User: The target is embryo-specific ATS3 from Dillenia turbinata: MIRLVSILLFSPLFFVFSQSNPITPQPHKLESFQIKTNQNARTCSFTVTIRTSCSSVTYTRDQISLSFGDAYGNQVYAPRIDNPAERTFERCSSDTFQIYGPCTYQICYVYLYRSGRDGWMPETVTIYGYNSSPVTFTYNTFIPGDTWYGFNLCGHASSSL

The starting nanobody, numbered sequentially along the chain, is: EVQLAESGGGLVEPGGSLRLSCAASGRISNFDEMGWGRQAPGKQRELVATIWGNGNIFYVDSVKGRFTISRDNAKNTVYLQMNSLKPEDTAVYYCNAFASVEGDEPYNSWGQGTQVTVSS

This is the structural model for those sequences.
């Protein structure tokens, strides 16, 4: 993790009020995202908790799909995690999913795909797994429709420095 | 085959405690994760708590601070200590066990369930 020391400069008597502010990653659209088809010899279990912001629509009937993975090409894909009969993704609520897919190392990317007209504002996505410390991705924005939208913090070899 | 046997359910007053146990017996001796789900009348089953072999633990928000999951790998047993029980905790509690199997479908099974009822 690179520590950035932010210096707020005011004239005169400038003060440095913050030591270091972590870089807040921002979600982005993926122009090219392929769902990997197969399969290693081993399947793992993951728990994903998604909190819907109190600023979202009351609930969404939109179709919601999820993908996440590690820096080594292992991808977990969960199509259609929404359940209209259970009113998933209600405002101010958390929904928890048990998802199965290829075993991963440390999870470092997540993407959501939304299709429909209702809109939806996820607040956080937290992912638990066997070989991964729990990781939380903070959206806090209405996500665009018909595109994969999320975070890639796998970065580069330098992200493990 | 693997069999999952839950025990420890019952009737308890609000504020009371129960300890659930689930023993796995059979051919698989190492589980990547064990856990608990619950199903209240008219609702779908929800995950309650999960413990992975590496020590990671998940709790659903409604039970954090009140429930504690633990496992005894030597006995292939998972426990759920349930304190400060509330009427909304009333449900059938199901044990889950998951094991990856190289070159084959994973073992993933749920037990028969044990009833927990919290009422005065």
């Amino acid at each position: 993790m690179i520590r950035l020391v932010s210096i707020l400069l005011f004239s005169p008597l400038f003060f440095v009020f913050s030591q270091s502010n972590p870089i807040t990653p921002q979600p982005h659209k993926l122009e090219s995202f392929q769902i990997k088809t197969n399969q290693n010899a081993r399947t793992c279990s993951f728990t994903v908790t998604i909190r819907t912001s109190c600023s979202s629509v009351t609930y969404t009937r939109d179709q919601i799909s999820l993908s996440f993975g590690d820096a080594y090409g292992n991808q977990v894909y969960a199509p259609r995690i929404d359940n209209p009969a259970e009113r998933t993704f209600e405002r101010c609520s958390s929904d928890t999913f048990q998802i199965y897919g290829p075993c991963t190392y440390q999870i470092c990317y997540v993407y959501l795909y939304r299709s429909g007209r209702d809109g939806w504002m996820p607040e956080t996505v937290t992912i638990y797994g066997y070989n991964s410390s729990p990781v939380t991705f903070t959206y806090n924005t209405f996500i665009p429709g018909d595109t994969w939208y999320g975070f890639n913090l796998c970065g580069h070899a330098s992200s493990s420095l | 085959e693997v069999q999952l046997a839950e025990s420890g359910g019952g009737l308890v007053e609000p504020g009371g405690s129960l300890r659930l146990s689930c023993a796995a017996s059979g051919r698989i001796s190492n589980f990547d994760e064990m856990g608990w789900g619950r199903q209240a009348p008219g609702k779908q089953r929800e995950l309650v708590a999960t413990i992975w072999g590496n020590g990671n633990i998940f709790y659903v928000d409604s039970v954090k601070g009140r429930f504690t999951i633990s496992r005894d790998n030597a006995k292939n047993t998972v426990y759920l200590q349930m304190n400060s029980l509330k009427p909304e905790d009333t449900a059938v509690y199901y044990c889950n066990a998951f094991a990856s199997v190289e070159g084959d479908e994973p073992y993933n099974s749920w037990g028969q369930g044990t009833q927990v009822t919290v009422s005065s």

Model: Every structure and every effect on binding here is computed, not measured, and reflects how a structure prediction model judges the interface.

User: What happens with tyrosine in place of both Phe58 and Phe98 in the binder?

Model: Phe58, in CDR2, rests against the target's Thr47, Thr96 and Tyr128, while Phe98, in CDR3, covers its Thr43, Cys44, Ser45 and Tyr100. The pair is predicted to be strongly damaging, and the mutant has no reliable bound position. One or both sites may lack room for an added hydroxyl.

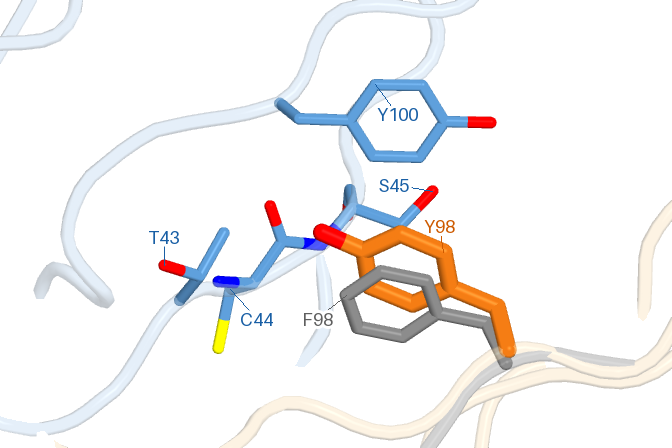
Tyrosine in place of Phe98 is overlaid on the parent's pose, with the old side chain gray, the new one orange, and target Thr43, Cys44, Ser45 and Tyr100 blue. In every panel, a dashed line is a polar contact in that particular model; the text counts only contacts that most of the models share.

User: What about leucine in place of Pro106?

Model: This CDR3 proline touches the target's Thr43. Predicted binding is reduced, so the parent sequence stays. Leucine reaches the same threonine, and the contacts do not explain the loss. Proline's rigidity may help shape the loop.

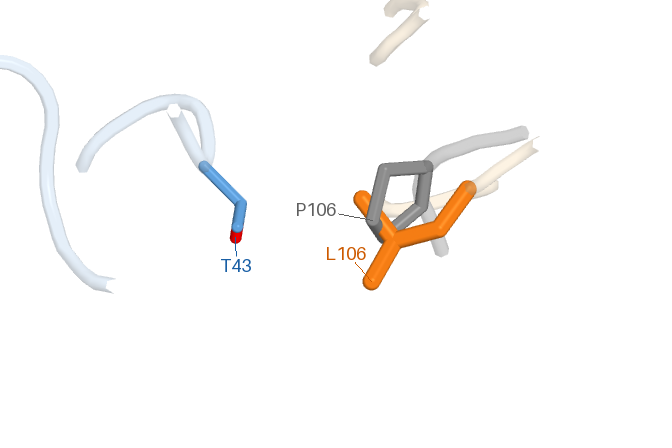
Leucine in place of Pro106 is shown beside target Thr43.

User: And aspartate in place of Asn108?

Model: Asn108, in CDR3, forms a hydrogen bond with the target's Tyr100. Predicted binding is sharply reduced, with no trustworthy model of the complex, and asparagine is kept. Aspartate has nearly the same shape, so the likely trouble is its negative charge or its inability to donate a side-chain hydrogen bond.

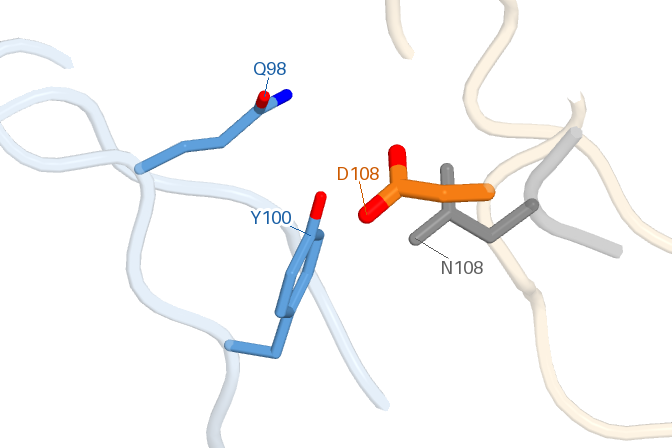
Aspartate in place of Asn108 is overlaid on the parent's pose near target Gln98 and Tyr100.

User: How does leucine in place of Phe58 fare?

Model: The ring lies against Thr47, Thr96 and Tyr128, all on strands of the target. This replacement is predicted to be highly damaging and is dropped. The mutant cannot be placed with confidence, but a branched side chain probably cannot cover that surface as a flat ring does, despite being hydrophobic.

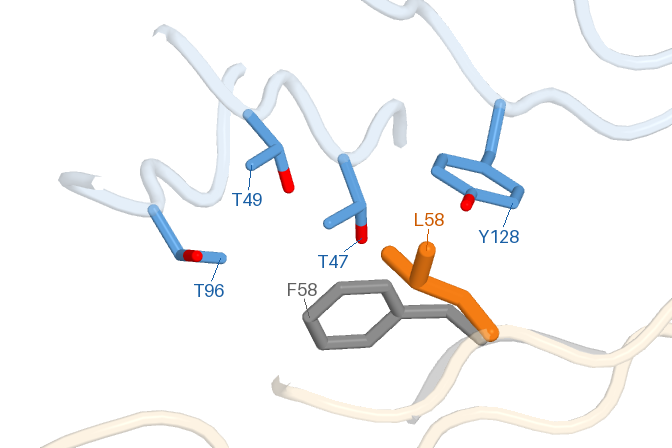
Leucine in place of Phe58 is overlaid on the parent's pose among target Thr47, Thr49, Thr96 and Tyr128.

User: What does glutamate in place of Phe58 do?

Model: It swaps the ring on those same threonines and tyrosine for a flexible acid. Predicted binding is greatly reduced, no dependable pose emerges, and the parent sequence stands. Burying a charge against these uncharged residues would probably be costly.

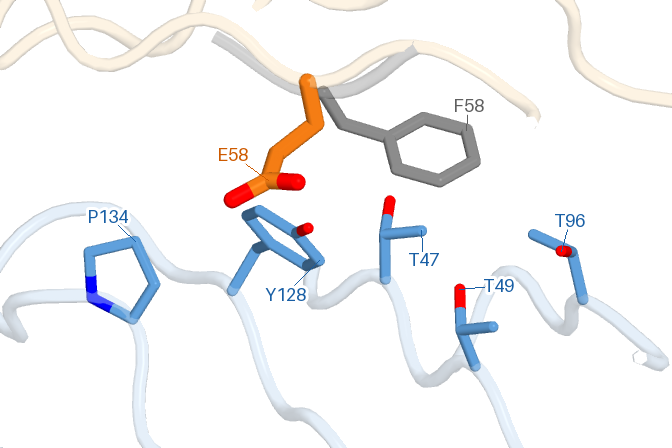
Glutamate in place of Phe58 is overlaid on the parent's pose with target Thr47, Thr49, Thr96, Tyr128 and Pro134.

User: What about asparagine in place of the binder's Ser100?

Model: This CDR3 serine leans on the target's Arg42 and hydrogen-bonds to the backbone of its Thr43. The replacement is predicted to be advantageous, and the mutant becomes the parent sequence. Asparagine keeps both interactions and also settles against Thr43. Elsewhere, binder Trp52 gains contact with target Phe46 and binder Asn56 bonds to the backbone of target Tyr130, while binder Glu33 loses its hydrogen bond to target Ser45. A slightly longer polar side chain may fit this edge of the site more closely.

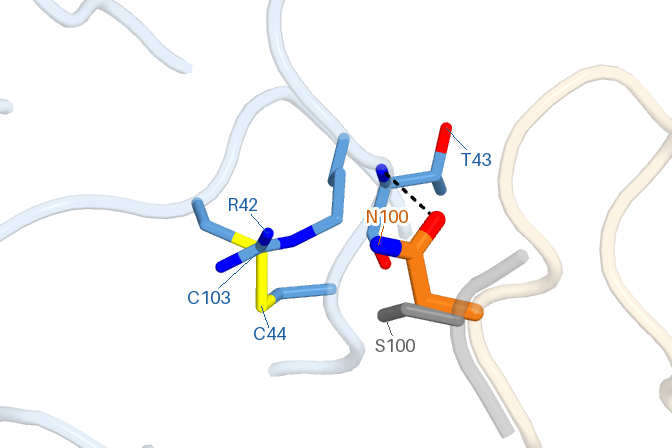
Asparagine in place of Ser100 is shown with target Arg42, Thr43, Cys44 and Cys103.

User: Suppose the binder has serine in place of Gly53 and asparagine in place of Phe98?

Model: Gly53, in CDR2, only grazes the target's Tyr130, whereas Phe98 spans its Thr43, Cys44, Ser45 and Tyr100. Together the replacements are predicted to be severely damaging, and neither is kept. The bound arrangement is uncertain. Losing the broad aromatic contact is a plausible cause, though the serine could contribute.

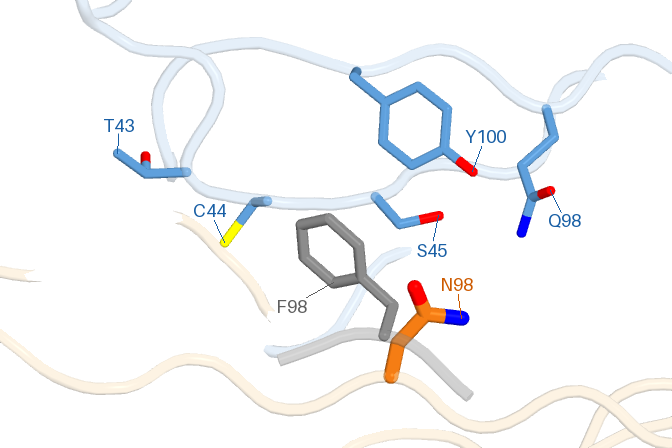
Asparagine in place of Phe98 is shown with target Thr43, Cys44, Ser45, Gln98 and Tyr100.

User: And lysine in place of Asn54, with phenylalanine in place of Ile57?

Model: Both are in CDR2. Asn54 sits against the target's Tyr130 and hydrogen-bonds to its backbone, while Ile57 just brushes target Tyr128. Predicted binding is much reduced, without a credible pose, so the parent sequence is retained. Lysine may forfeit the backbone bond, or the new ring may disturb the loop; this mutant cannot separate the two.

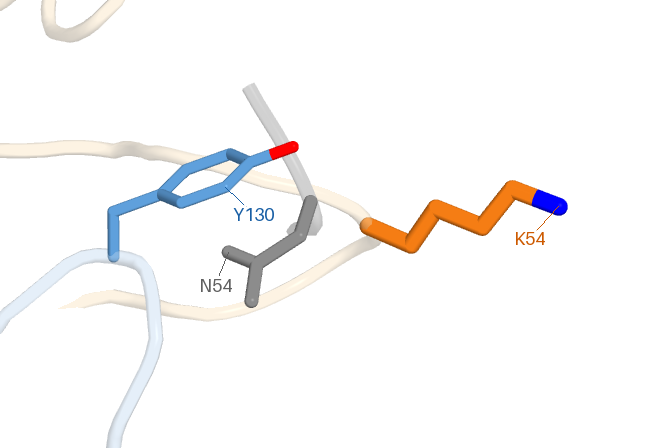
Lysine in place of Asn54 is overlaid on the parent's pose beside target Tyr130.

User: What comes of asparagine in place of Phe58?

Model: A small amide takes over from the ring that meets target Thr47, Thr96 and Tyr128. The change is predicted to be very damaging and is discarded. No convincing complex results, and asparagine is probably too short and polar to supply the lost packing.

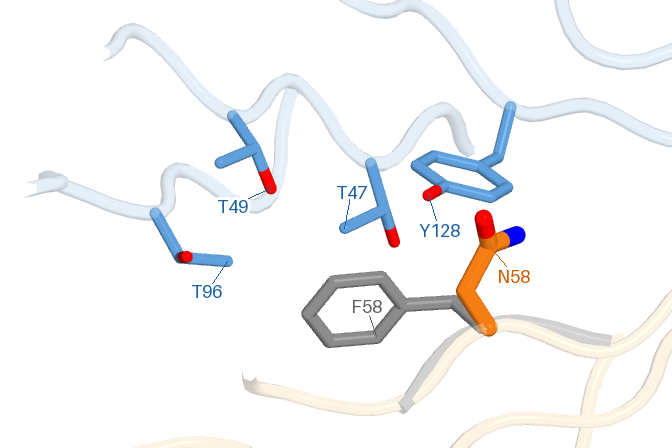
Asparagine in place of Phe58 is overlaid on the parent's pose near target Thr47, Thr49, Thr96 and Tyr128.

User: How about glutamine in place of Glu33 and histidine in place of Phe58?

Model: In the parent sequence, Glu33 of CDR1 hydrogen-bonds to the target's Gln98, and Phe58 still covers the threonine and tyrosine patch. Predicted binding is steeply reduced, leaving the binder's placement unresolved, and both replacements are dropped. Histidine's smaller, more polar ring may suit the patch poorly, but removing the charge at position 33 could also matter.

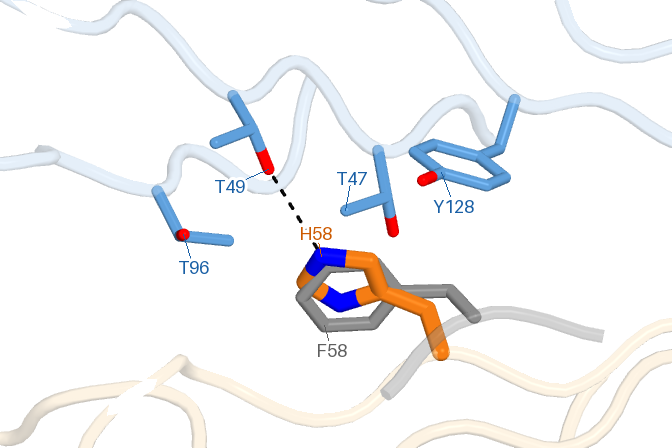
Histidine in place of Phe58 is shown among target Thr47, Thr49, Thr96 and Tyr128.

User: What about isoleucine in place of Phe58, with threonine in place of Pro106?

Model: These remove the ring against target Thr47, Thr96 and Tyr128 and the proline against target Thr43. The combination is predicted to be strongly damaging and is not carried forward. There is no reliable pose to inspect. Leucine is unfavorable at each position separately, so both replacements may contribute.

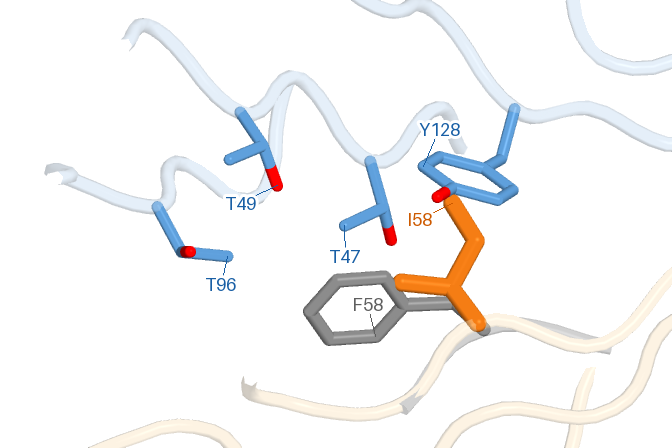
Isoleucine in place of Phe58 is overlaid on the parent's pose with target Thr47, Thr49, Thr96 and Tyr128.

User: And tyrosine in place of Phe58 on its own?

Model: This adds only a hydroxyl to the ring touching target Thr47, Thr96 and Tyr128. Predicted binding is drastically reduced, with no well-defined complex, so phenylalanine stays. The ring's tip may have no space or partner for a polar group. This replacement could account for the earlier double tyrosine result, leaving the effect of tyrosine at binder position 98 unknown.

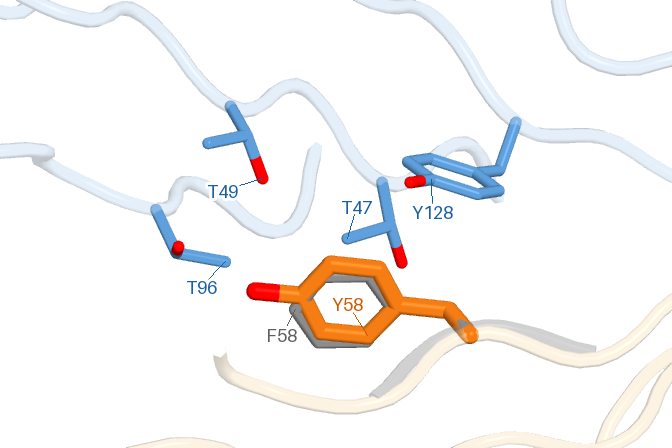
Tyrosine in place of Phe58 is overlaid on the parent's pose beside target Thr47, Thr49, Thr96 and Tyr128.

User: What happens with isoleucine in place of the binder's Asn100?

Model: Asn100 contacts the target's Arg42 and Thr43 and hydrogen-bonds to the Thr43 backbone. Isoleucine is predicted to be highly damaging, and the parent sequence keeps asparagine. The new side chain touches target Arg42 and Cys44, but the backbone bond is gone. Binder Trp52 loses its bond to the target's Ser45 backbone and its contact with Phe46, and binder Asn56 loses its bond to the target's Tyr130 backbone, although binder Glu33 regains its bond to Ser45. A branched, nonpolar residue here seems to shift the binder enough to unsettle CDR2.

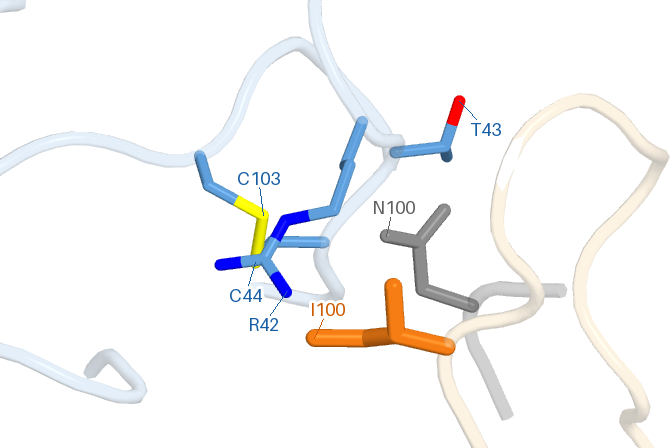
Isoleucine in place of Asn100 is shown with target Arg42, Thr43, Cys44 and Cys103.

User: What about isoleucine in place of Gly53?

Model: This CDR2 glycine makes only glancing contact with the target's Tyr130. Predicted binding is improved, making this mutant the parent sequence. Isoleucine nestles against Tyr130, while binder Trp52 loses contact with target Thr47 and binder Asn96 loses a hydrogen bond to target Gln98. The added hydrophobic contact with the tyrosine probably outweighs those losses.

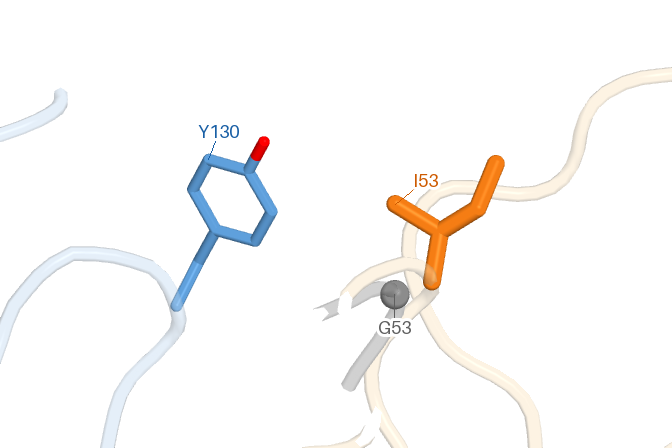
Isoleucine in place of Gly53 is shown beside target Tyr130.

User: And phenylalanine in place of Trp52, with glycine in place of Asn100?

Model: Trp52, in CDR2, hydrogen-bonds to the side chain and backbone of target Ser45 and lies against Phe46, Tyr128, Gly129 and Tyr130. Binder Asn100 touches target Arg42 and Thr43 and bonds to the latter's backbone. The pair is predicted to be advantageous, and both enter the parent sequence.

Phe52 keeps the contacts from target Tyr128 to Tyr130 but gives up Ser45 and Phe46, and Gly100 bonds through its own backbone to target Arg42. Binder Glu33 recovers its bond to target Ser45. Binder Asn56 trades the backbone of target Tyr130 for that of Ser132 and reaches Pro134, while binder Asn108 loses packing against target Tyr100 but keeps its hydrogen bond. Smaller residues may let both loops settle better, though neither replacement can be credited alone.

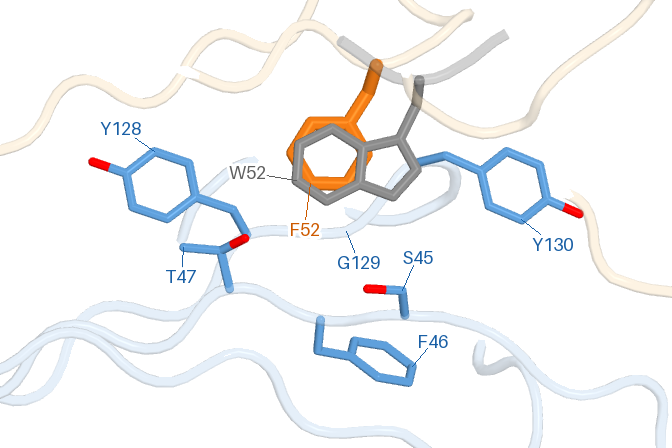
Phenylalanine in place of Trp52 is shown with target Ser45, Phe46, Thr47, Tyr128, Gly129 and Tyr130.

User: Which design comes out best overall?

Model: It carries phenylalanine in place of Trp52, isoleucine in place of Gly53 and glycine in place of the original Ser100. Its predicted binding is greatly improved over the start, and its interface is modelled with confidence.

Its sequence is: EVQLAESGGGLVEPGGSLRLSCAASGRISNFDEMGWGRQAPGKQRELVATIFINGNIFYVDSVKGRFTISRDNAKNTVYLQMNSLKPEDTAVYYCNAFAGVEGDEPYNSWGQGTQVTVSS

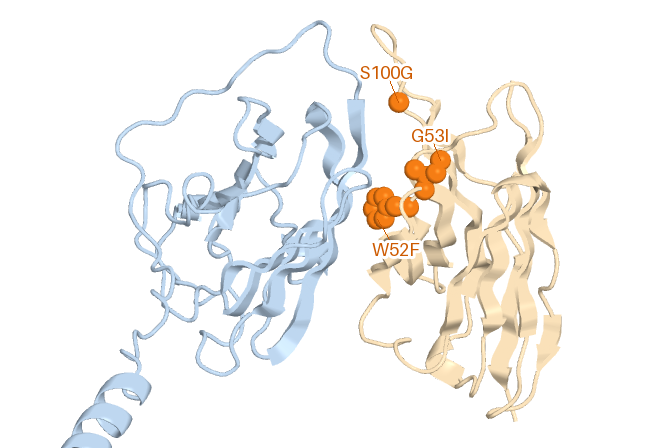
The whole final complex is shown with the target pale blue, the binder pale orange and the side chains that differ from the start as orange spheres.

User: What does this target want from a binder?

Model: The predictions favor flat, nonpolar rings across the target's strands. The clearest case is binder Phe58, against target Thr47, Thr96 and Tyr128, where leucine, glutamate, asparagine and even tyrosine each greatly reduce predicted binding. Binder Phe98, over target Thr43 to Ser45 and Tyr100, also looks worth keeping, though its replacements come only in pairs.

Around the target's Tyr128 to Tyr130, the predictions favor hydrophobic contact from binder Ile53 beside an aromatic residue at 52, with Asn54 and Asn56 bonding to the target's backbone. In CDR3 they favor proline at 106, a neutral amide at 108, and asparagine at 100 or glycine there together with Phe52. The best model also has a salt bridge from binder Asp32 to target Arg42 and hydrogen bonds from binder Glu33 to target Ser45 and Gln98, although no mutant isolates their value.

Besides any of the tried substitutes for Phe58, the predictions argue against isoleucine at binder position 100, leucine at 106 and aspartate at 108.